# Fitting a nanobody to an IrrE N-terminal-like domain

A tyrosine sits in a loop of the target, just past a glutamate, an aspartate and a valine, and much of the starting nanobody's CDR3 gathers around it. The target is an IrrE N-terminal-like domain-containing protein, and the binder is a VHH of 117 residues. All structures and binding effects here are predictions rather than measurements, and they may be mistaken.

Target sequence: MNEYLKAVLNWGFEQGVGYQLCYRLSPVTPSGSNPKSKTVVINMNWHDPAQLPYQAAHEIGHVLNQDSGSLYMFTPSKVRYEGEANKRAIDILVPIYFEDVYPEDANIQEFLDSFHIPEKMRDWATDSIRKYYA

Starting nanobody: DVQLVESGGGVVQPGGSLRLSCVASGYTVSERVTGWYRQAPGKEREKVAHILKYGGTSYADSAKGRFTISRDESKNTVYLQMNSLRPEDTAAYYCRANDRKRDIPYWGQGTLVTVSS

The two are predicted to dock like this:
């Protein structure tokens, strides 16, 4: 198992978020979450294994964000909830990735490339990294 | 206790190749960021390359296209393959392992590379 995926799942467990590793899903089925059971399901057969830590952090983000309300009981916007989960995923990954990276070695492109994080998240990631080292 | 032992340095002609090895103990090479640094006489120590916990690599501009960092988890060793060597690559080469809490990093003793006609 990817060391970062393991660290993300352990972090989520410490927050009360359980996980299941699924090996039977298609390679194109994204990982998911169940807010009622506070559980994430990680598709271990995902076609881009480097992305799994980001997927796991994203799904943990859905569970944690929904402690303020049920995602499926509200319809403000699925886009907004996905955006907030993406932001939470970055905030979870940054301490895990950078704990042993000295500030002078921190590299935003390297971080994004490590997990295949979309470029649209660059500004949020930059802010999160800056706050982590402050 | 983290220890790093470099080997593979020597004297080579311009255009030649060397492979440096860094044998690690006290940690598994997949658990820490490990890299190669060098210091030429009269110059500051500079990063050459590093390899991340998941295996991603990063290179200084001076090394791109000529040097390759890699690791072998079964031997707990990090390598620097240096090709197309130039006289300006002459330096002491050091292996570095990052500290988990970003305290003082761990350094090897160094291995000397001399590139001359």
């Amino acid at each position: 198992m990817n060391e970062y995926l393991k660290a993300v799942l352990n972090w989520g467990f410490e927050q009360g978020v359980g996980y299941q590793l699924c090996y039977r899903l298609s390679p194109v089925t994204p990982s998911g979450s169940n807010p009622k059971s506070k559980t994430v399901v990680i598709n271990m057969n995902w076609h881009d294994p480097a992305q799994l830590p980001y997927q796991a952090a994203h799904e943990i983000g859905h569970v944690l964000n929904q402690d303020s309300g049920s995602l499926y009981m509200f319809t403000p916007s699925k886009v907004r909830y996905e955006g907030e989960a993406n932001k939470r995923a970055i905030d979870i990954l940054v301490p895990i990735y950078f704990e042993d990276v000295y500030p002078e070695d921190a590299n935003i492109q390297e971080f994004l490339d490590s997990f295949h994080i979309p470029e649209k998240m660059r500004d949020w990631a930059t802010d999160s990294i800056r706050k982590y080292y402050a | 206790d983290v220890q790093l032992v470099e080997s593979g340095g020597g004297v080579v002609q311009p255009g030649g190749s060397l492979r440096l090895s860094c044998v690690a103990s006290g940690y598994t090479v997949s658990e820490r960021v490990t890299g190669w640094y060098r210091q030429a006489p009269g110059k500051e120590r500079e990063k050459v390359a590093h390899i991340l916990k998941y295996g991603g690599t990063s290179y200084a501009d001076s090394a791109k296209g000529r040097f390759t960092i890699s690791r072998d988890e079964s031997k707990n060793t990090v390598y620097l393959q240096m090709n197309s060597l130039r006289p300006e690559d002459t330096a002491a080469y050091y292996c570095r392992a990052n500290d988990r809490k970003r305290d003082i990093p761990y350094w090897g003793q160094g291995t000397l590379v001399t590139v001359s006609s």

That tyrosine is the target's Y102, in the loop running from E99. Helices around it contribute Y4, Y97, D105, E110, Y132 and Y133. Numbering is sequential along each chain, with no antibody scheme. Every edit is to the binder, and each round is built on and compared with the parent, the best design so far.

## CDR2 and the helices beside the loop

Round 1 combines K53R, S58I and D103S. The binder's K53 lies against the target's Y4 and forms a salt bridge with its D100. S58 in CDR2 hydrogen-bonds to the target's E110, and the backbone of D103 in CDR3 to its Y102. Taken as a set, the edits appear to disfavor binding strongly in the prediction. The variant cannot be placed reliably, and the parent stays. Isoleucine has no hydroxyl to offer a glutamate, which may matter, but no edit can be singled out.

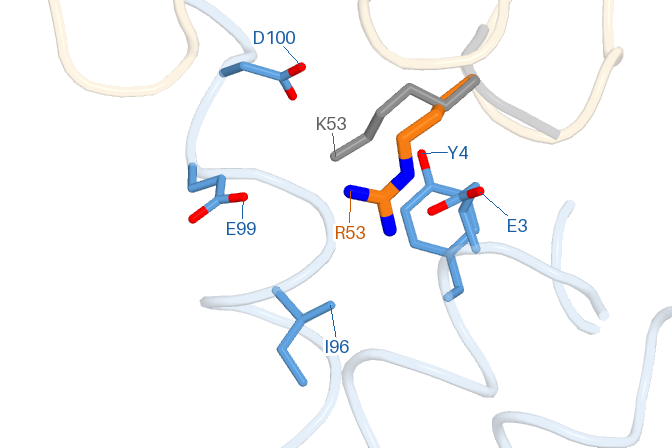
K53R, overlaid on the parent's pose near the target's Y4, E99 and D100, with the old side chain gray, the new one orange and target residues blue. The close-ups each come from a single predicted structure, whose polar contacts are dashed; only those that persist from model to model count as bonds in the text.

Round 2 makes L52R, K53I and N98Y. The binder's L52 rests on the target's Y97 and E110, and K53 pairs with its D100. N98, in CDR3, hydrogen-bonds to the backbone of that aspartate and also contacts Y102. The combination seems to diminish predicted affinity sharply. No dependable pose emerges, and the edits are dropped. Losing a positive charge beside an acidic loop could contribute, as could crowding from the larger side chains.

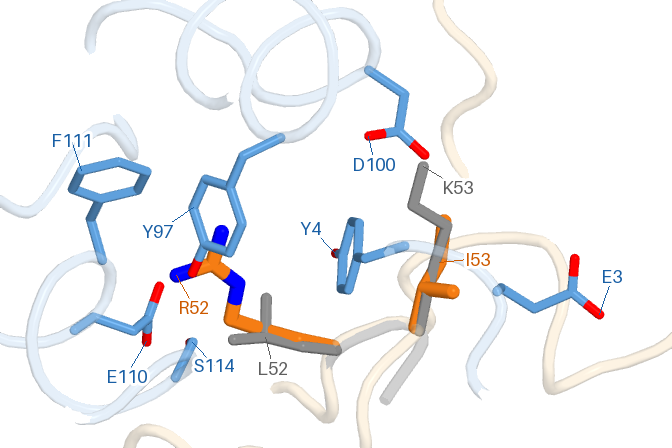
L52R and K53I, overlaid on the parent's pose near the target's Y4, Y97, D100 and E110.

## CDR3 along the target's loop

Round 3 is D99L. The binder's D99 hydrogen-bonds to the target's Y102 through its backbone. If leucine is introduced, the computed verdict for binding is severe impairment. The model finds no convincing arrangement, and the parent is kept. Leucine has the same backbone groups, so the old contact does not explain the loss; the side chain may influence how CDR3 folds.

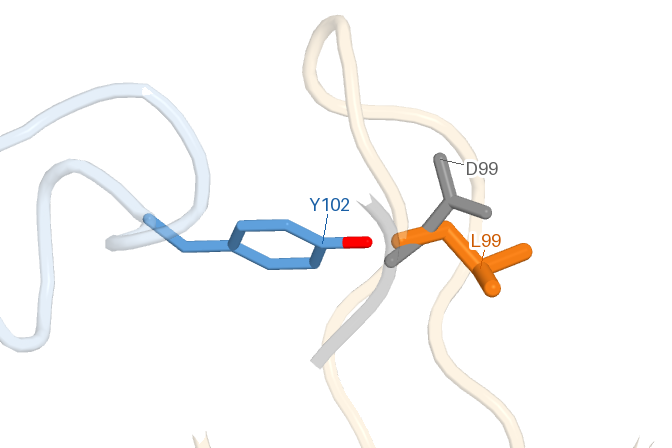
D99L beside the target's Y102.

Round 4 is N98K, replacing the asparagine that bonds to the backbone of the target's D100 and leans on its Y102. Following this edit, the modelled complex is far less stable. Its geometry is uncertain, and N98 stays. A lysine might look attractive near so many acids, but I infer that this spot needs a short, neutral amide that can meet the target's main chain at close range.

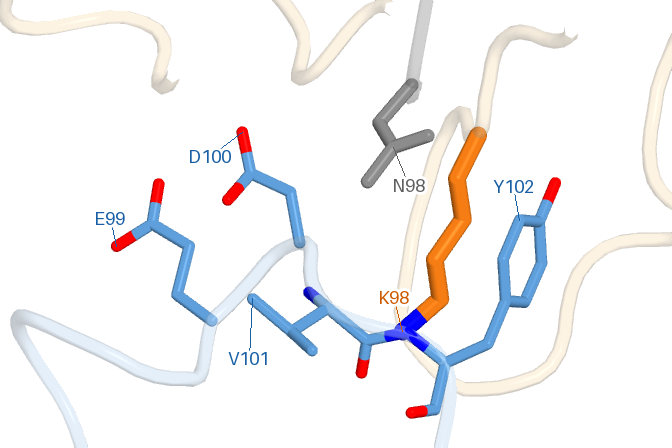
N98K alongside the target's E99, D100, V101 and Y102.

Round 5 is D99F, again at the binder residue whose backbone bonds to the target's Y102. The way I read the prediction, it is a gain for binding, and it becomes the parent. The phenylalanine only grazes the target's D100 and Y102, but the pose shifts. In CDR1, R32 gains a salt bridge to that D100, while V33 settles against it and adds a backbone hydrogen bond. In CDR2, H50 and L52 lose their contacts with the target's E110, and K53 leaves its Y4.

The benefit therefore looks indirect. Removing an acid near an acidic surface cannot be the whole story, since leucine does that too. The ring may favor a CDR3 shape that brings CDR1 into play.

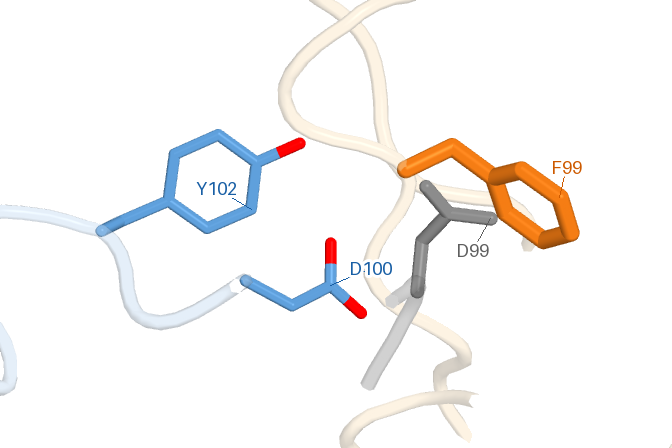
D99F beside the target's D100 and Y102.

Round 6 pairs Y59F with N98Y. The binder's Y59 only skims the target's E110, while N98 still bonds to the backbone of its D100. With these edits, the binder is predicted to grip the target much worse, and neither is kept. F59 remains peripheral. Y98 spreads over the target's loop from D100 to P103 but lacks the asparagine's hydrogen bond.

Elsewhere in the binder, V33 loses its backbone bond, and R100 gives up side-chain contact with the target's D100 and Y102 for new contacts with Y132. Framework K47 gains contact with the target's D105. I suspect the bulky ring disturbs the close polar fit, although it is not tested alone.

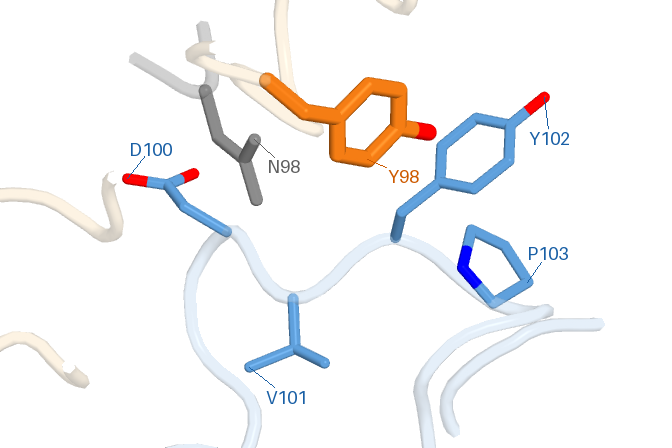
N98Y against the target's D100, V101, Y102 and P103.

## The flanks of the site

Round 7 makes G55F and R96M. The binder's G55 in CDR2 lies at the fringe of the target's Y4, and R96 in CDR3 forms a salt bridge with its D105. Taken together, these edits appear to disfavor predicted binding heavily. There is no trustworthy pose, and the parent stands. Methionine cannot pair with an aspartate, and phenylalanine may not tolerate the backbone shape that glycine allows; either could be responsible.

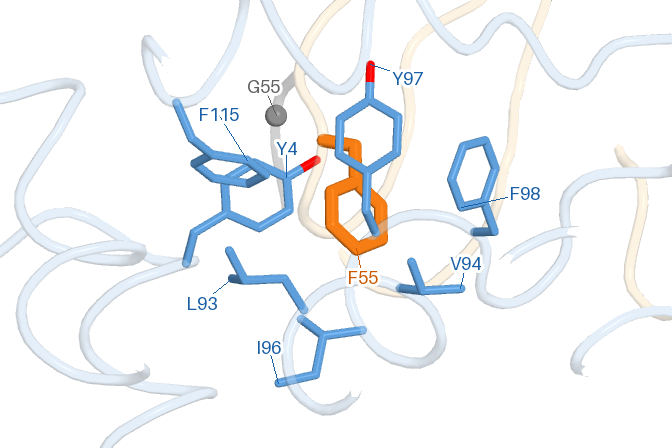
G55F, overlaid on the parent's pose near the target's Y4, I96 and Y97.

Round 8 is R100K. The binder's R100 bonds through its backbone to the target's D100, lies against Y102 and Y133, and hydrogen-bonds to Y132. The edit seems to cut computed affinity drastically. The variant has no well-defined placement and is discarded. Since the charge is preserved, the likely requirement is arginine's reach and flat guanidinium group, which can lie against aromatic rings while donating hydrogen bonds.

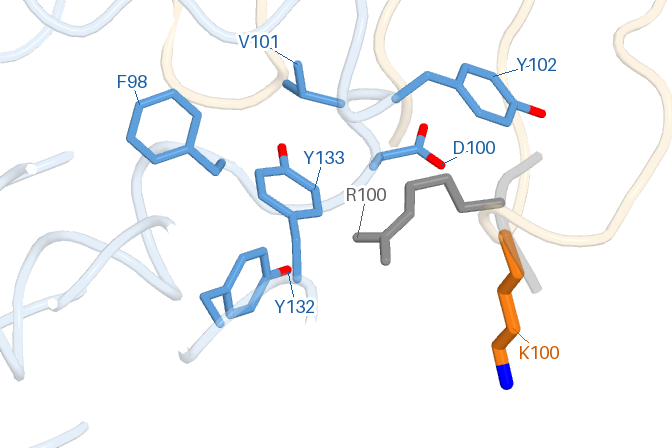
R100K, overlaid on the parent's pose among the target's D100, Y102, Y132 and Y133.

## Around the loop tyrosine

Round 9 rewrites the end of CDR3 with D103N, I104T and P105S. The binder's D103 and I104 only brush the target's Y102, while P105 rests against it. If these edits are introduced, the predicted verdict is improvement, and all are carried forward. T104 now makes a backbone hydrogen bond to that tyrosine, N103 and S105 touch it only lightly, and framework K47 gains contact with the target's D105. Removing the proline may free the main chain to form the new bond, and shedding an acid may help, but the credit belongs to the group.

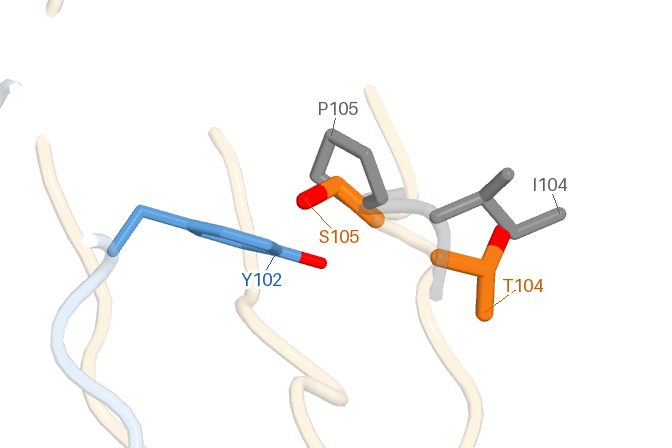
I104T and P105S beside the target's Y102.

Round 10 combines V33T, N98D and N103G. The binder's V33 lies against the target's D100 and bonds to it through the backbone, N98 bonds to that aspartate's main chain, and N103 hardly reaches Y102. Following these edits, the complex is expected to be far less stable. No credible pose is found, and the parent is unchanged. My suspicion falls on N98D, which trades a hydrogen-bond donor for a negative charge beside an acidic loop, though the round cannot establish that.

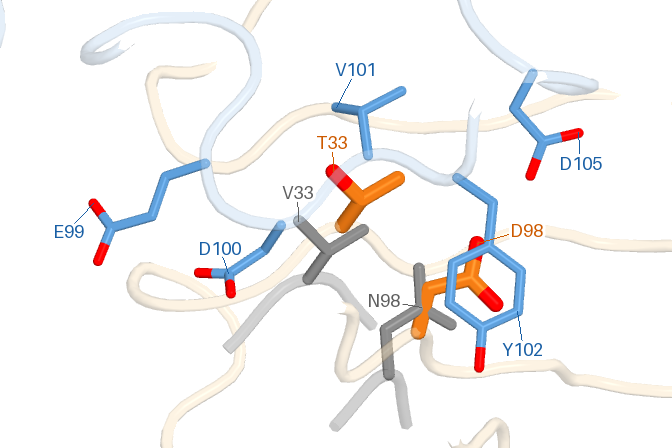
N98D and V33T near the target's E99, D100, V101 and Y102.

Round 11 is F99H, replacing the binder's ring that grazes the target's D100 and Y102. As I see the prediction, this is a large loss for binding. The placement becomes unreliable, and F99 stays. Aromatic character alone is evidently not enough; histidine may be too small or too polar to support the same loop shape.

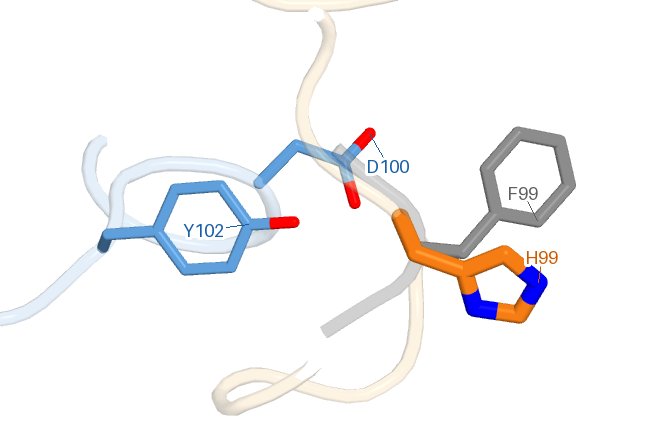
F99H beside the target's D100 and Y102.

Round 12 is R96V. The binder's R96 lies against the target's Y102 and forms a salt bridge with its D105. With valine here, the modelled binder grips the target far worse. It cannot be positioned with any certainty, so the arginine remains. A short hydrocarbon presumably neither covers the ring nor reaches the acid, and the loss of charge is shared with R96M in round 7.

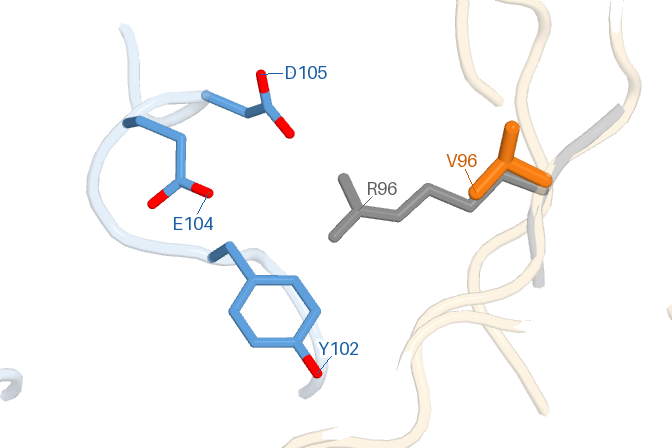
R96V, overlaid on the parent's pose near the target's Y102, E104 and D105.

## Across the three CDRs

Round 13 pairs V33T with L52Q. The binder's V33 still sits against the target's D100 with its backbone bond, and L52 rests on the target's Y97. Taken as a pair, the edits appear to favor binding in the prediction, and this variant becomes the parent. T33 keeps valine's contacts and adds a hydrogen bond to the backbone of D100. Q52 stays against Y97, bonds to its backbone and to Y4, and reaches the target's V101.

Nearby, the binder's H50 gains contact with V101, K47 bonds to the backbone of D105 and R100 bonds to Y132, while K53 loses some contact with the target's E99. Both new side chains seem to add polar partners while filling similar space, though their shares cannot be separated. V33T also appeared in round 10, so that result need not count against threonine.

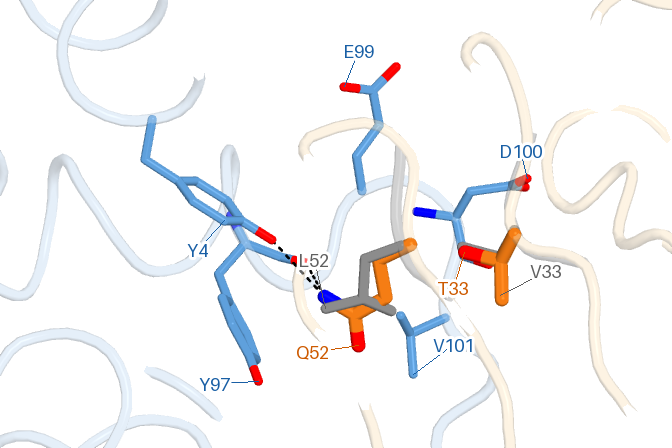
L52Q and V33T against the target's Y4, Y97, D100 and V101.

Round 14 is F99I, at the binder position that only skims the target's D100 and Y102. The edit seems to diminish predicted affinity greatly and is dropped. Isoleucine makes the same slight contacts, but the binder's T33 loses its backbone bond to D100. Together with the leucine and histidine results, this suggests that a large, flat, nonpolar side chain helps hold the neighboring loops in register.

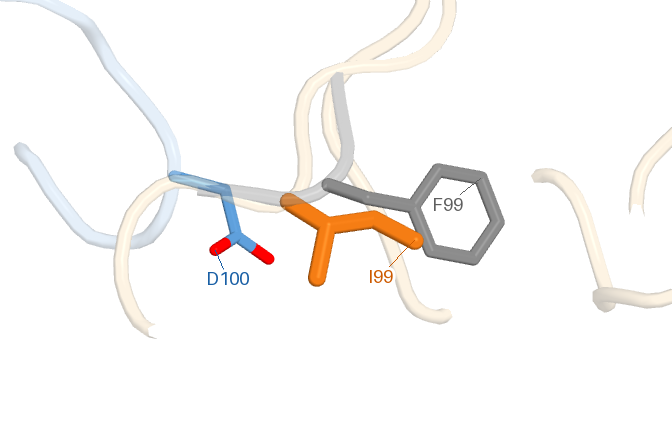
F99I near the target's D100.

Round 15 makes Y54T and T104D. The binder's Y54 covers a helical patch formed by the target's E3, Y4, A7 and I96, and the backbone of T104 bonds to its Y102. If both are introduced, the computed verdict is severe impairment. The pose is unresolved, and the parent is retained. Threonine probably leaves much of that patch uncovered, and aspartate brings another acid to an acidic site; their effects are not separable.

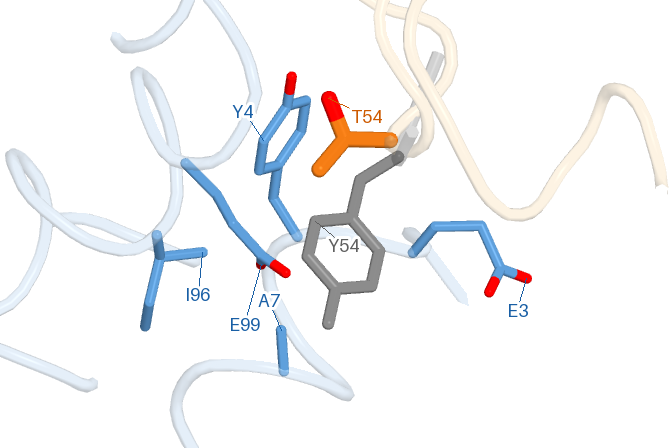
Y54T, overlaid on the parent's pose near the target's E3, Y4, A7 and I96.

Round 16 pairs Q52Y with R100Y. The binder's Q52 bonds to the target's Y4 and the backbone of Y97. R100 bonds to the target's E99 backbone, D100 and Y132, and lies against Y102 and Y133. Following these edits, the predicted complex is much less stable. No reliable pose is obtained, and neither edit is kept. Rigid rings probably cannot reproduce the hydrogen bonds of these flexible side chains, although either edit might account for the loss.

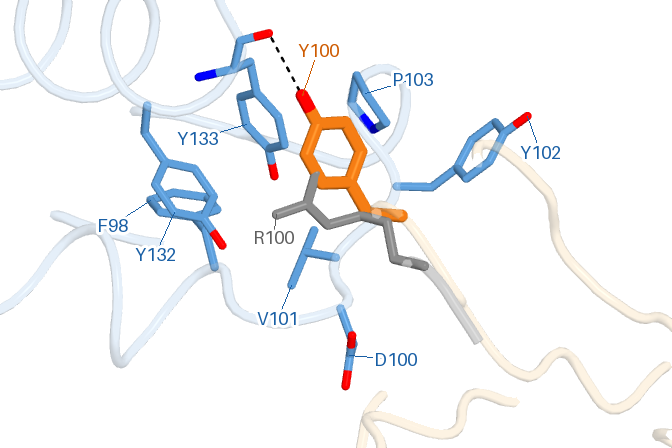
R100Y among the target's D100, Y102, Y132 and Y133.

## The whole interface

The best design is the one from round 13, carrying V33T, L52Q, D99F, D103N, I104T and P105S. It is predicted to bind far better than the start, and its interface is modelled with confidence.

Final nanobody: DVQLVESGGGVVQPGGSLRLSCVASGYTVSERTTGWYRQAPGKEREKVAHIQKYGGTSYADSAKGRFTISRDESKNTVYLQMNSLRPEDTAAYYCRANFRKRNTSYWGQGTLVTVSS

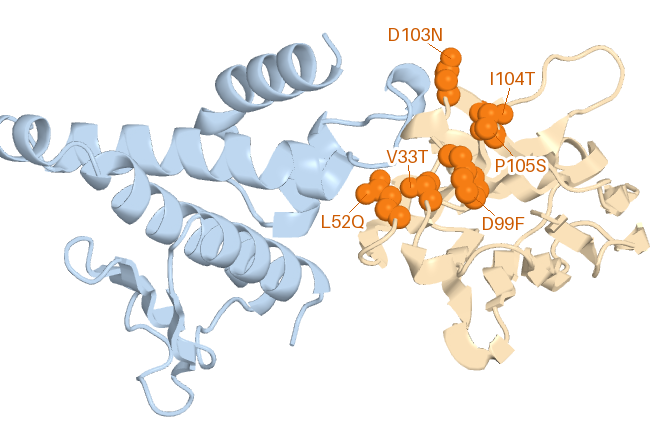
The final complex, with the target pale blue, the binder pale orange and side chains that differ from the start as orange spheres.

The predictions favor a binder that meets the target's loop with close hydrogen bonds and its acids with positive charge. In the binder, R32 pairs with the target's D100, K53 with E99 and R96 with D105. T33 and N98 supply small, neutral polar groups to the loop's backbone, and the main chain of T104 bonds to Y102. On the helices, the favored design has glutamine at binder position 52 for the target's Y4 and Y97, a broad ring at 54, and S58 facing E110.

Single edits give the firmest guidance: the predictions favor arginine at binder positions 96 and 100, asparagine at 98, and phenylalanine at 99 despite its slight contact. They disfavor stripping the charge from 96, lysine at 98 or 100, and aliphatic residues or histidine at 99. Less certainly, because the edits came in groups, they argue against new acids facing the target's loop and bulky rings in place of the side chains that hydrogen-bond to its backbone.